Mutating a nanobody against glutamate 5-kinase

The target is glutamate 5-kinase from Pseudomonas, or possibly one domain of it: MGMRDDIQSELAEAFDDDLADAVSQVTGSYTGPGVFDPLTETTTAETIVYTGRGVISGFKVERIDGANIKSGDARCVILSNEISAVPDVGHRFSADGTNYTVHSVSPDPAGATYQLHLRRA

The starting nanobody, numbered sequentially rather than by an antibody scheme, is: DVQLVESGGGSVQAGGSLRLSCAASGKISSINSVGWFRQAPGKEREGVAAGLTLYGLTYYADSVKGRFTVSLDNAENTVYLQMNSLKPEDTALYYCAADSGYTLDLRKLEKADYWGQGTQVTVSS

Computed backbone of the complex, before any changes:
């Protein structure tokens, strides 16, 4: 079993137990590529939705500078094997009844997680 | 091997704050989880807080939740425990622990691979 699988197994166990109080149902969405109909000369696009669970947390007050990190910004950690799409900058994102936009996605060298910086919409 | 050295203990009045440090040295690339434990005189050692070194995920015992914060400085290979709103019952010898597994479970961390020698925290009323 590879290092990614080991990390994902340990974190899933923590999400189920030690972190359960911080785990929320999450929903992300984005507009898919449009389909042009040459007969009507219109373009239509679908909204793509994905769901999963994630651990939501805030930023420390001393890190909030009003530019890079704003009041109300949140962090979210999601297991990459538990979600059907790749979160990306600009996606709409909902957790705990709060609406956000994905502001950035931090690298995870092992590929085990998506680590999101969320900004309130 | 890994060596852990705690510092930052001392005496404060109730309501005060202290920041404990746990400096790690040696083969630290194998460490994936860290924990803070404490032992008061006449009591069993108890888990206080845990953290994962890569993901910024943390867990806190109910008795300290909201008052204590774990943070990591990977550049300095140091784990911190910020202790605010200290109470006399927080008086104890505080230990840091480090383990090769990815866990936030304080029971698993009680059996961690590496332990420091401890730093004393005394909170007077």
């Amino acid at each position: 079993m590879g290092m990614r699988d080991d990390i994902q197994s340990e974190l899933a166990e923590a999400f189920d137990d030690d972190l359960a109080d911080a785990v929320s149902q999450v929903t992300g969405s984005y507009t898919g590529p449009g389909v042009f109909d040459p007969l009507t000369e219109t373009t239509t696009a679908e909204t793509i939705v994905y769901t999963g669970r994630g651990v939501i947390s805030g930023f420390k007050v001393e890190r909030i500078d009003g530019a890079n990190i704003k009041s109300g910004d949140a962090r979210c950690v999601i297991l990459s094997n538990e979600i059907s799409a790749v979160p990306d900058v600009g996606h709409r994102f909902s957790a705990d009844g709060t609406n956000y936009t994905v502001h950035s996605v931090s690298p995870d060298p092992a590929g085990a997680t998506y680590q999101l910086h969320l900004r309130r919409a | 091997d890994v060596q852990l050295v705690e510092s930052g203990g001392g005496s404060v009045q109730a309501g005060g704050s202290l920041r404990l440090s746990c400096a790690a040295s040696g083969k630290i690339s194998s460490i994936n989880s860290v924990g803070w434990f404490r032992q008061a005189p006449g009591k069993e050692r108890e888990g206080v807080a845990a953290g994962l070194t890569l993901y910024g995920l943390t867990y806190y015992a109910d008795s300290v939740k909201g008052r204590f914060t774990v943070s990591l400085d990977n550049a300095e290979n140091t784990v911190y425990l910020q202790m605010n709103s200290l109470k006399p019952e927080d008086t104890a010898l505080y230990y840091c622990a480090a383990d090769s597994g990815y866990t936030l479970d304080l029971r698993k961390l009680e059996k961690a691979d590496y332990w420091g020698q401890g730093t004393q925290v005394t909170v007077s009323s």

All structures and binding outcomes described here are computed predictions, and none has been measured.

Mutant 1. The nanobody mutations L57->I + Y59->H + Y102->W + K108->F rank worse than the starting design. The first two lie in CDR2 and the others in CDR3. Neither sequence is placed on the target with any certainty, so there are no dependable contacts to explain the result, and no single mutation can be blamed. The starting design remains the current lead.

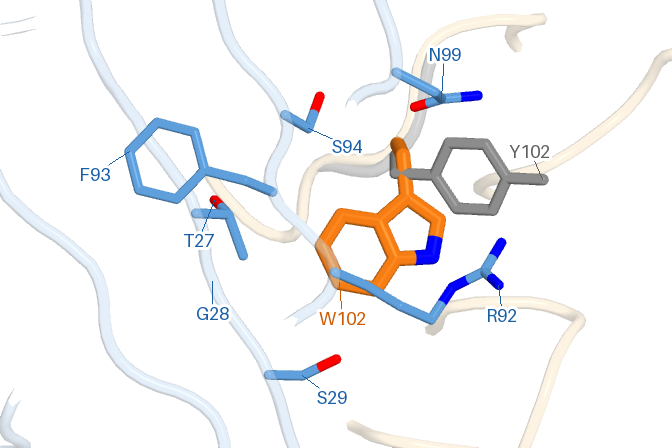
Y102->W near target residues T27, S29, R92 and F93, with the old binder laid onto the new pose, the old side chain in gray, the new one in orange and the target's residues in blue. The close-ups each come from a single predicted structure, whose polar contacts are dashed; the discussion ignores those that don't recur across predictions.

Mutant 2. D105->S, in CDR3, is predicted to boost binding. The nanobody now settles into a defined position, where S105 makes a backbone hydrogen bond with D18 in a target loop. An aspartate this close to D18 would put like charges together, so a small, neutral serine plausibly removes a repulsion. This mutant becomes the current lead.

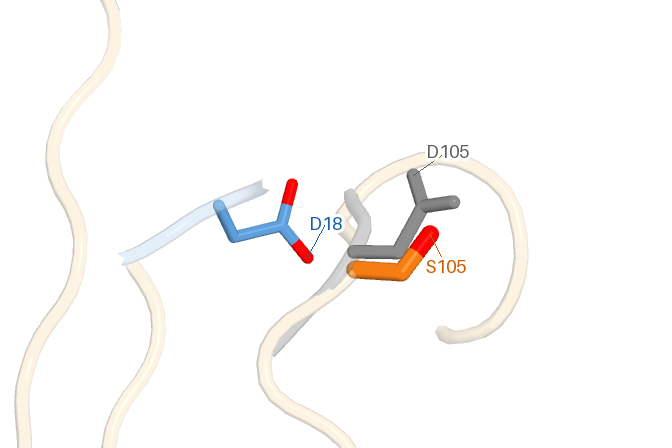
D105->S beside the target's D18.

Mutant 3. Y55->R, in CDR2, ranks far worse. In the current lead, Y55 lies against the target's helical residues I7 and L11, its loop residue D108 and its strand residues T113 and Q115, and it makes a backbone hydrogen bond with the target's R75. With arginine, the model no longer finds a reliable arrangement for the complex. A flexible, charged side chain is probably a poor substitute for a flat ring on this partly hydrophobic surface, and the nearby R75 may repel it. Tyrosine stays.

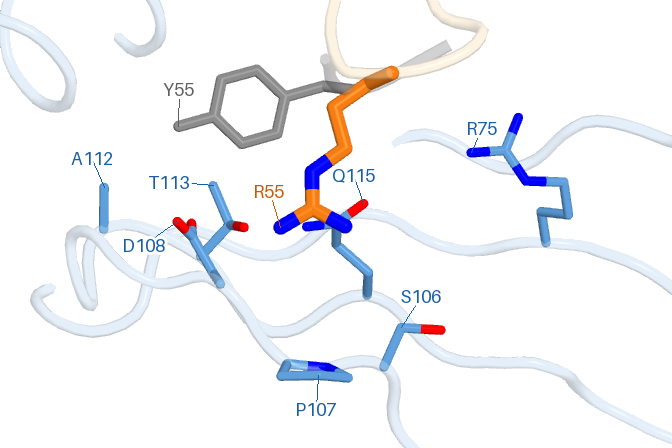
Y55->R, with the mutant laid onto the earlier design's pose, among target residues including R75, D108, T113 and Q115.

Mutant 4. The combination I31->V + L54->G + T103->I + K108->R is expected to reduce affinity sharply. Beforehand, I31 in CDR1 has no lasting contact with the target, L54 in CDR2 grazes the target's Q115, and T103 in CDR3 grazes its E10. The nanobody's K108 does more, forming salt bridges with E10 and E13 on the target helix. The mutant cannot be positioned reliably. Arginine keeps the charge but alters its geometry, and glycine may loosen CDR2, yet the effects cannot be separated. All four mutations are dropped.

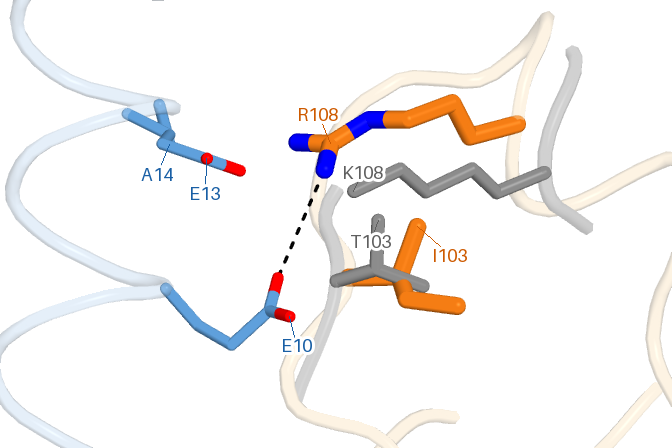
K108->R and T103->I near the target's E10, E13 and A14.

Mutant 5. With G56->P in CDR2, the design ranks better. Glycine only brushes the target's R75, whereas the proline ring rests against both R75 and V77 on a target strand. Proline supplies nonpolar surface and restricts the backbone, so it may both fill a gap and steady the loop next to Y55. The current lead now carries P56 and S105.

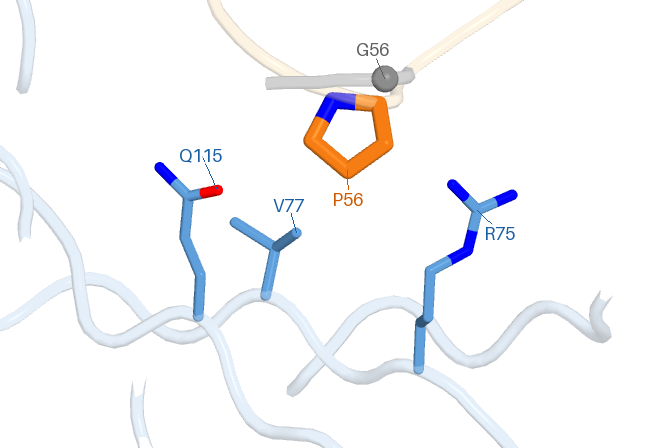
G56->P with the target's R75, V77 and Q115.

Mutant 6. L54->T leaves the ranking essentially unchanged. Leucine and threonine both make only glancing contact with the target's Q115. This CDR2 side chain appears to sit at the margin of the interface, where exchanging a hydrophobic group for a smaller, polar one matters little. The current lead keeps L54.

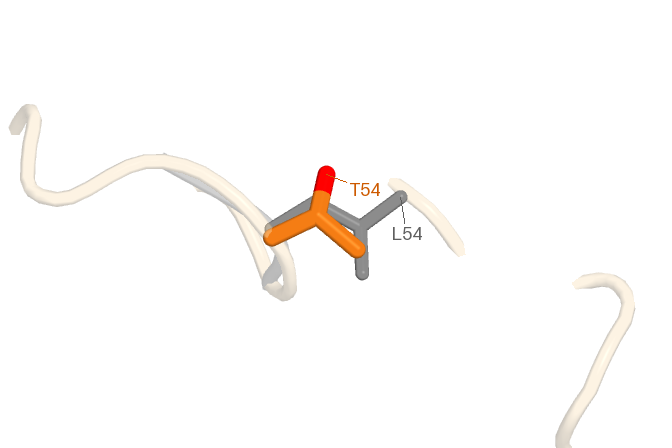
L54->T, with no target residue close enough to be drawn.

Mutant 7. Together, I28->T + L54->T + Y59->K + Y102->H are expected to enhance affinity. Position 28 in CDR1 has no steady target contact before or after, and position 54 still just reaches the target's Q115. In CDR2, K59 lies against the target's D18 as tyrosine did, and adds a hydrogen bond to its backbone. In CDR3, H102 preserves the packing on the target's I7 and E10 and adds both backbone and side-chain hydrogen bonds with E10. Polar groups suit these acidic sites, which makes K59 and H102 the likeliest contributors, although neither is tested alone here. All four mutations enter the current lead.

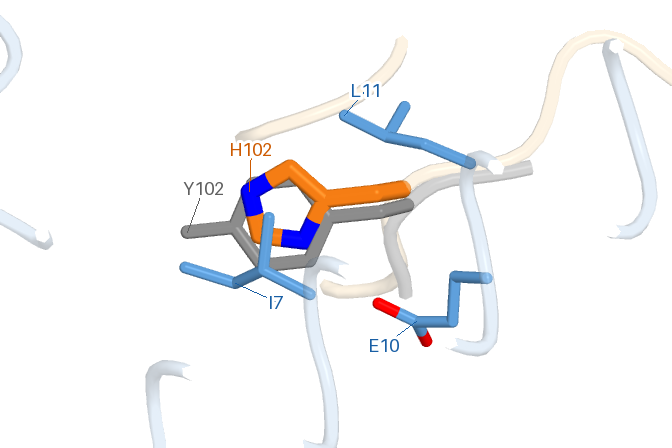
Y102->H beside the target's I7, E10 and L11.

Mutant 8. P56->A is predicted to diminish binding greatly. Alanine loses proline's packing on the target's V77 and scarcely reaches R75. Elsewhere, the nanobody's L104 gains contact with the target's D18, while K59 loses its hydrogen bond to the D18 backbone. Both glycine and alanine fare worse than proline at this position, which suggests that the ring matters, through its surface, its rigidity or both. Proline is retained.

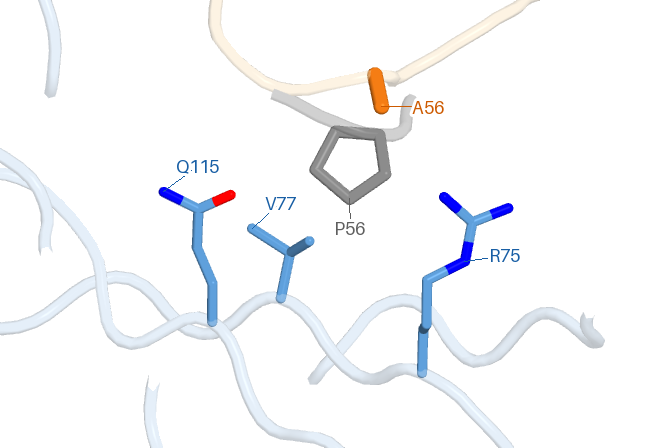
P56->A with the target's R75, V77 and Q115.

Mutant 9. L104->F, in CDR3, ranks much worse. Leucine makes a hydrophobic contact with the target's loop residue L19, but with phenylalanine the placement of the nanobody becomes uncertain. Since both side chains are nonpolar, the likely difficulty is shape: a broad, rigid ring may not fit the space that leucine occupies. The current lead is unchanged.

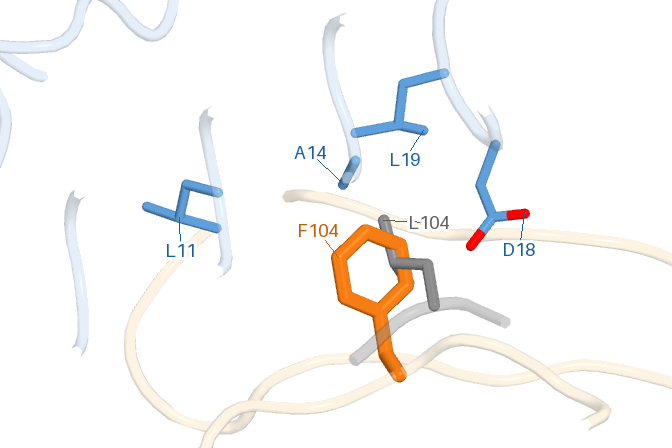
L104->F near the target's L11, A14, D18 and L19.

Mutant 10. A large drop in affinity is expected from S105->T. In the current lead, S105 touches the target's D18 only lightly, while threonine makes both backbone and side-chain hydrogen bonds with it. These contacts do not explain the outcome. Threonine's branched side chain might strain CDR3, but the safer lesson is that added hydrogen bonds do not guarantee a better design. Serine stays.

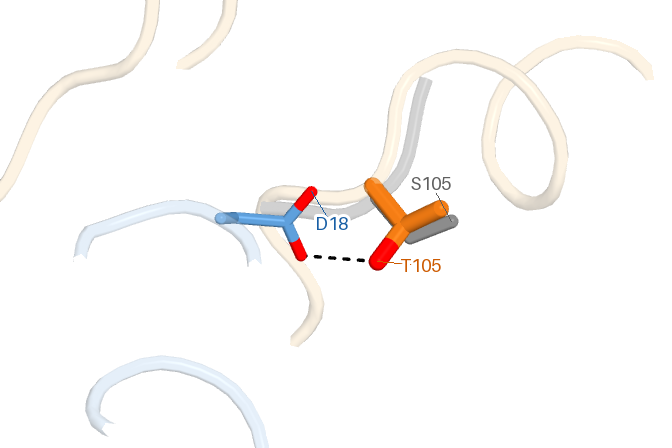
S105->T beside the target's D18.

Mutant 11. K59->R ranks worse than the current lead. Arginine still lies against the target's D18, but forms a salt bridge in place of lysine's hydrogen bond to the D18 backbone. Over in CDR3, H102 loses its side-chain hydrogen bond to the target's E10. The charge is conserved, so the bulkier end of arginine may shift the nanobody enough to cost more than the salt bridge returns. Lysine is kept.

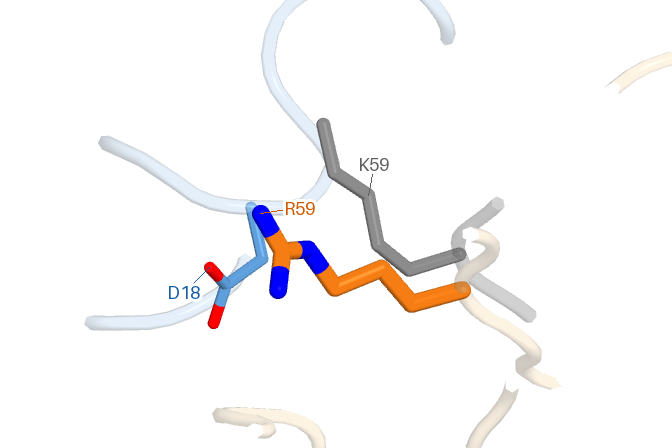
K59->R beside the target's D18.

Mutant 12. L104->M is predicted to diminish binding. Methionine reaches the target's A14 and D18 as well as L19, and the nanobody's K59 trades its hydrogen bond to the D18 backbone for a salt bridge with that residue. The wider contact brings no benefit. Methionine is tolerated better than phenylalanine, perhaps because it can bend, but leucine's compact, branched shape seems to fit best and is retained.

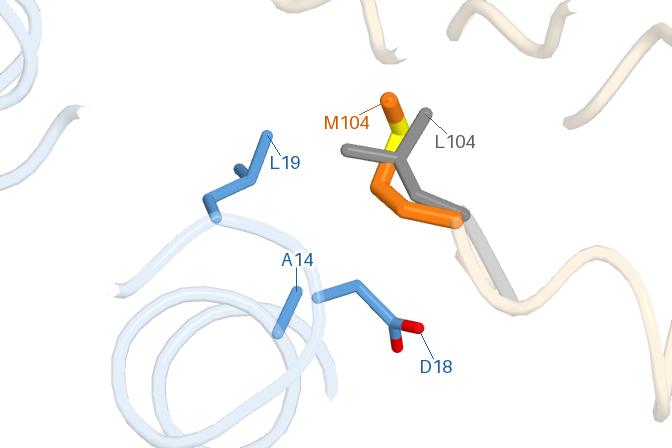
L104->M with the target's A14, D18 and L19.

Mutant 13. L106->Y, in CDR3, is predicted to boost binding. Neither leucine nor tyrosine has a lasting contact with the target, so the effect is presumably indirect, perhaps through the conformation of the loop. L104 now packs against the target's D18, and K59 exchanges its hydrogen bond to the D18 backbone for a salt bridge. Similar shifts also occur in mutants that rank worse, so they do not account for the gain by themselves. This mutant becomes the current lead.

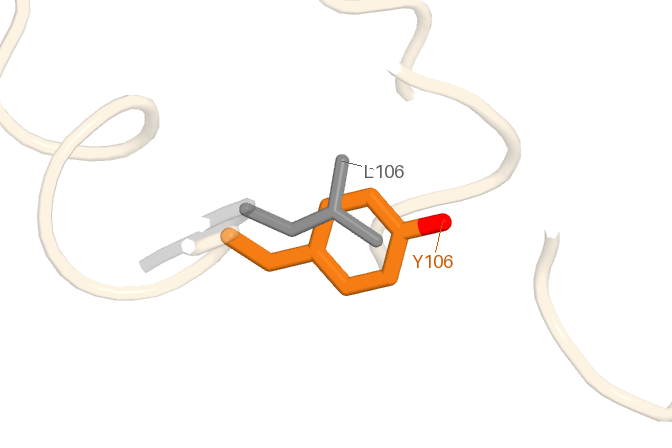
L106->Y, with no target residue close enough to be drawn.

Mutant 14. The set T54->G + P56->G + K59->Y + Y106->L ranks far worse. The last three mutations restore starting residues. G54 and G56 make backbone hydrogen bonds with the target's Q115 and R75, respectively, but proline's packing on V77 is gone. Y59 lies against the target's D18 without lysine's salt bridge, and position 106 remains out of steady contact. In addition, H102 loses its side-chain hydrogen bond to the target's E10, and L104 leaves D18. The result agrees with the earlier support for P56 and Y106, though the loss cannot be assigned to any one mutation. None is carried forward.

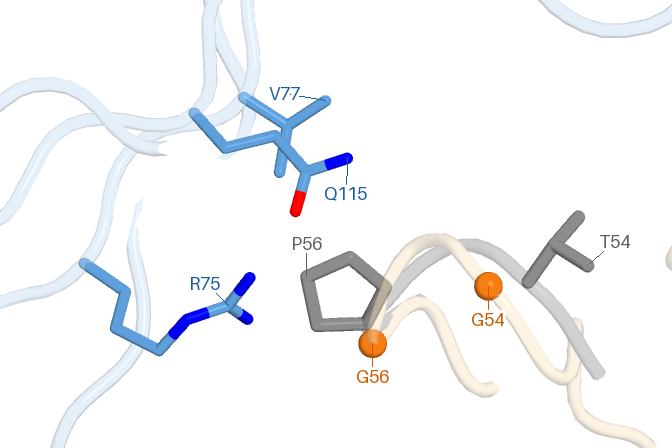
P56->G and T54->G near the target's R75, V77 and Q115.

Mutant 15. L57->I, in CDR2, is expected to reduce affinity substantially. Leucine sits on a hydrophobic patch formed by the target's L19, V55 and V77, whereas isoleucine keeps L19 and V77 but misses V55. Other nanobody residues adjust: Y55 packs on the target's Q115 and no longer on D108, P56 gains contact with R75, and S105 makes a backbone hydrogen bond with D18. Isoleucine has the same volume as leucine but branches closer to the backbone, which probably shortens its reach into the patch and displaces its neighbors. Leucine stays.

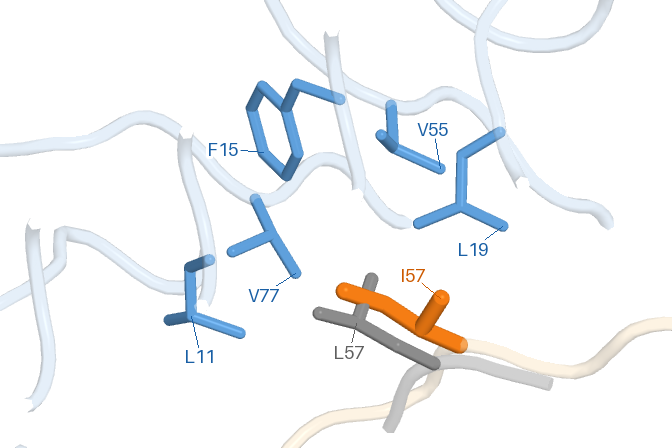
L57->I among the target's L11, F15, L19, V55 and V77.

Mutant 16. Y55->R, now made in the current lead, ranks far worse. Here tyrosine packs against the target's I7, L11, D108 and T113 and hydrogen bonds with D108. As in mutant 3, arginine leaves the complex without a dependable pose. Although it could in principle pair with D108, it apparently cannot replace a ring that combines hydrophobic packing with a polar tip. The mutation is discarded.

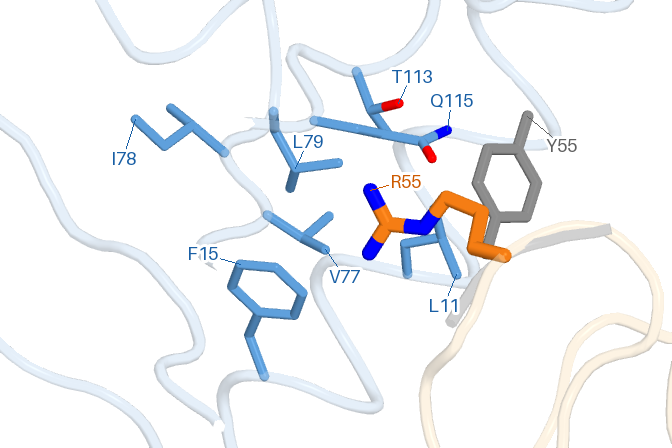
Y55->R, with the mutant laid onto the earlier design's pose, near target residues including L11, F15, V77, T113 and Q115.

The best design overall is mutant 13, which ranks far better than the start and has a confidently predicted interface. It carries I28->T + L54->T + G56->P + Y59->K + Y102->H + D105->S + L106->Y, giving the sequence: DVQLVESGGGSVQAGGSLRLSCAASGKTSSINSVGWFRQAPGKEREGVAAGLTTYPLTKYADSVKGRFTVSLDNAENTVYLQMNSLKPEDTALYYCAADSGHTLSYRKLEKADYWGQGTQVTVSS

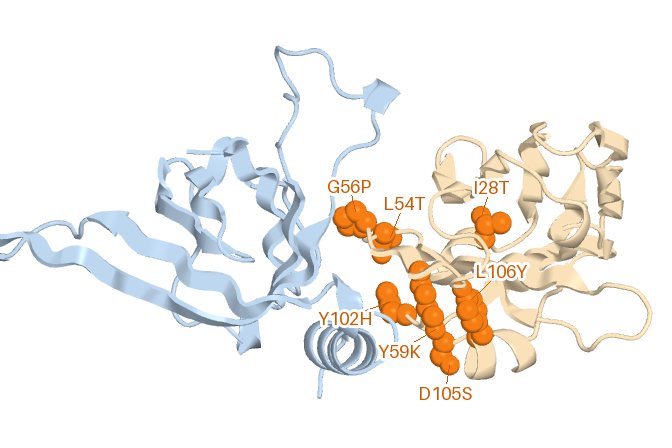
The whole final complex, with the target in pale blue, the binder in pale orange and the side chains that differ from the start as orange spheres.

The predictions favor a binder with closely fitted hydrophobic side chains in CDR2 and CDR3. Position 55 calls for tyrosine, to cover the target's I7, L11 and T113 and hydrogen bond with D108. Proline is preferred at 56, against the target's V77, and leucine at both 57, on the patch of L19, V55 and V77, and 104, against D18 and L19.

Around these, the predictions favor polar and positive partners for the target's acidic residues. The nanobody's K59 pairs with D18, its H102 hydrogen bonds with E10 and its K108 pairs with E13, although the individual value of H102 and K108 is not isolated. Serine is preferred at 105, and tyrosine at 106 seems to help indirectly. The nanobody's framework residue T69 also rests on the target's K60 but is untested, while position 54 accepts leucine or threonine.

The predictions disfavor arginine at binder positions 55 and 59, glycine or alanine at 56, isoleucine at 57, phenylalanine or methionine at 104, and aspartate or threonine at 105. On this target, exact side-chain shape appears to matter more than extra contacts, and even conservative substitutions can be costly.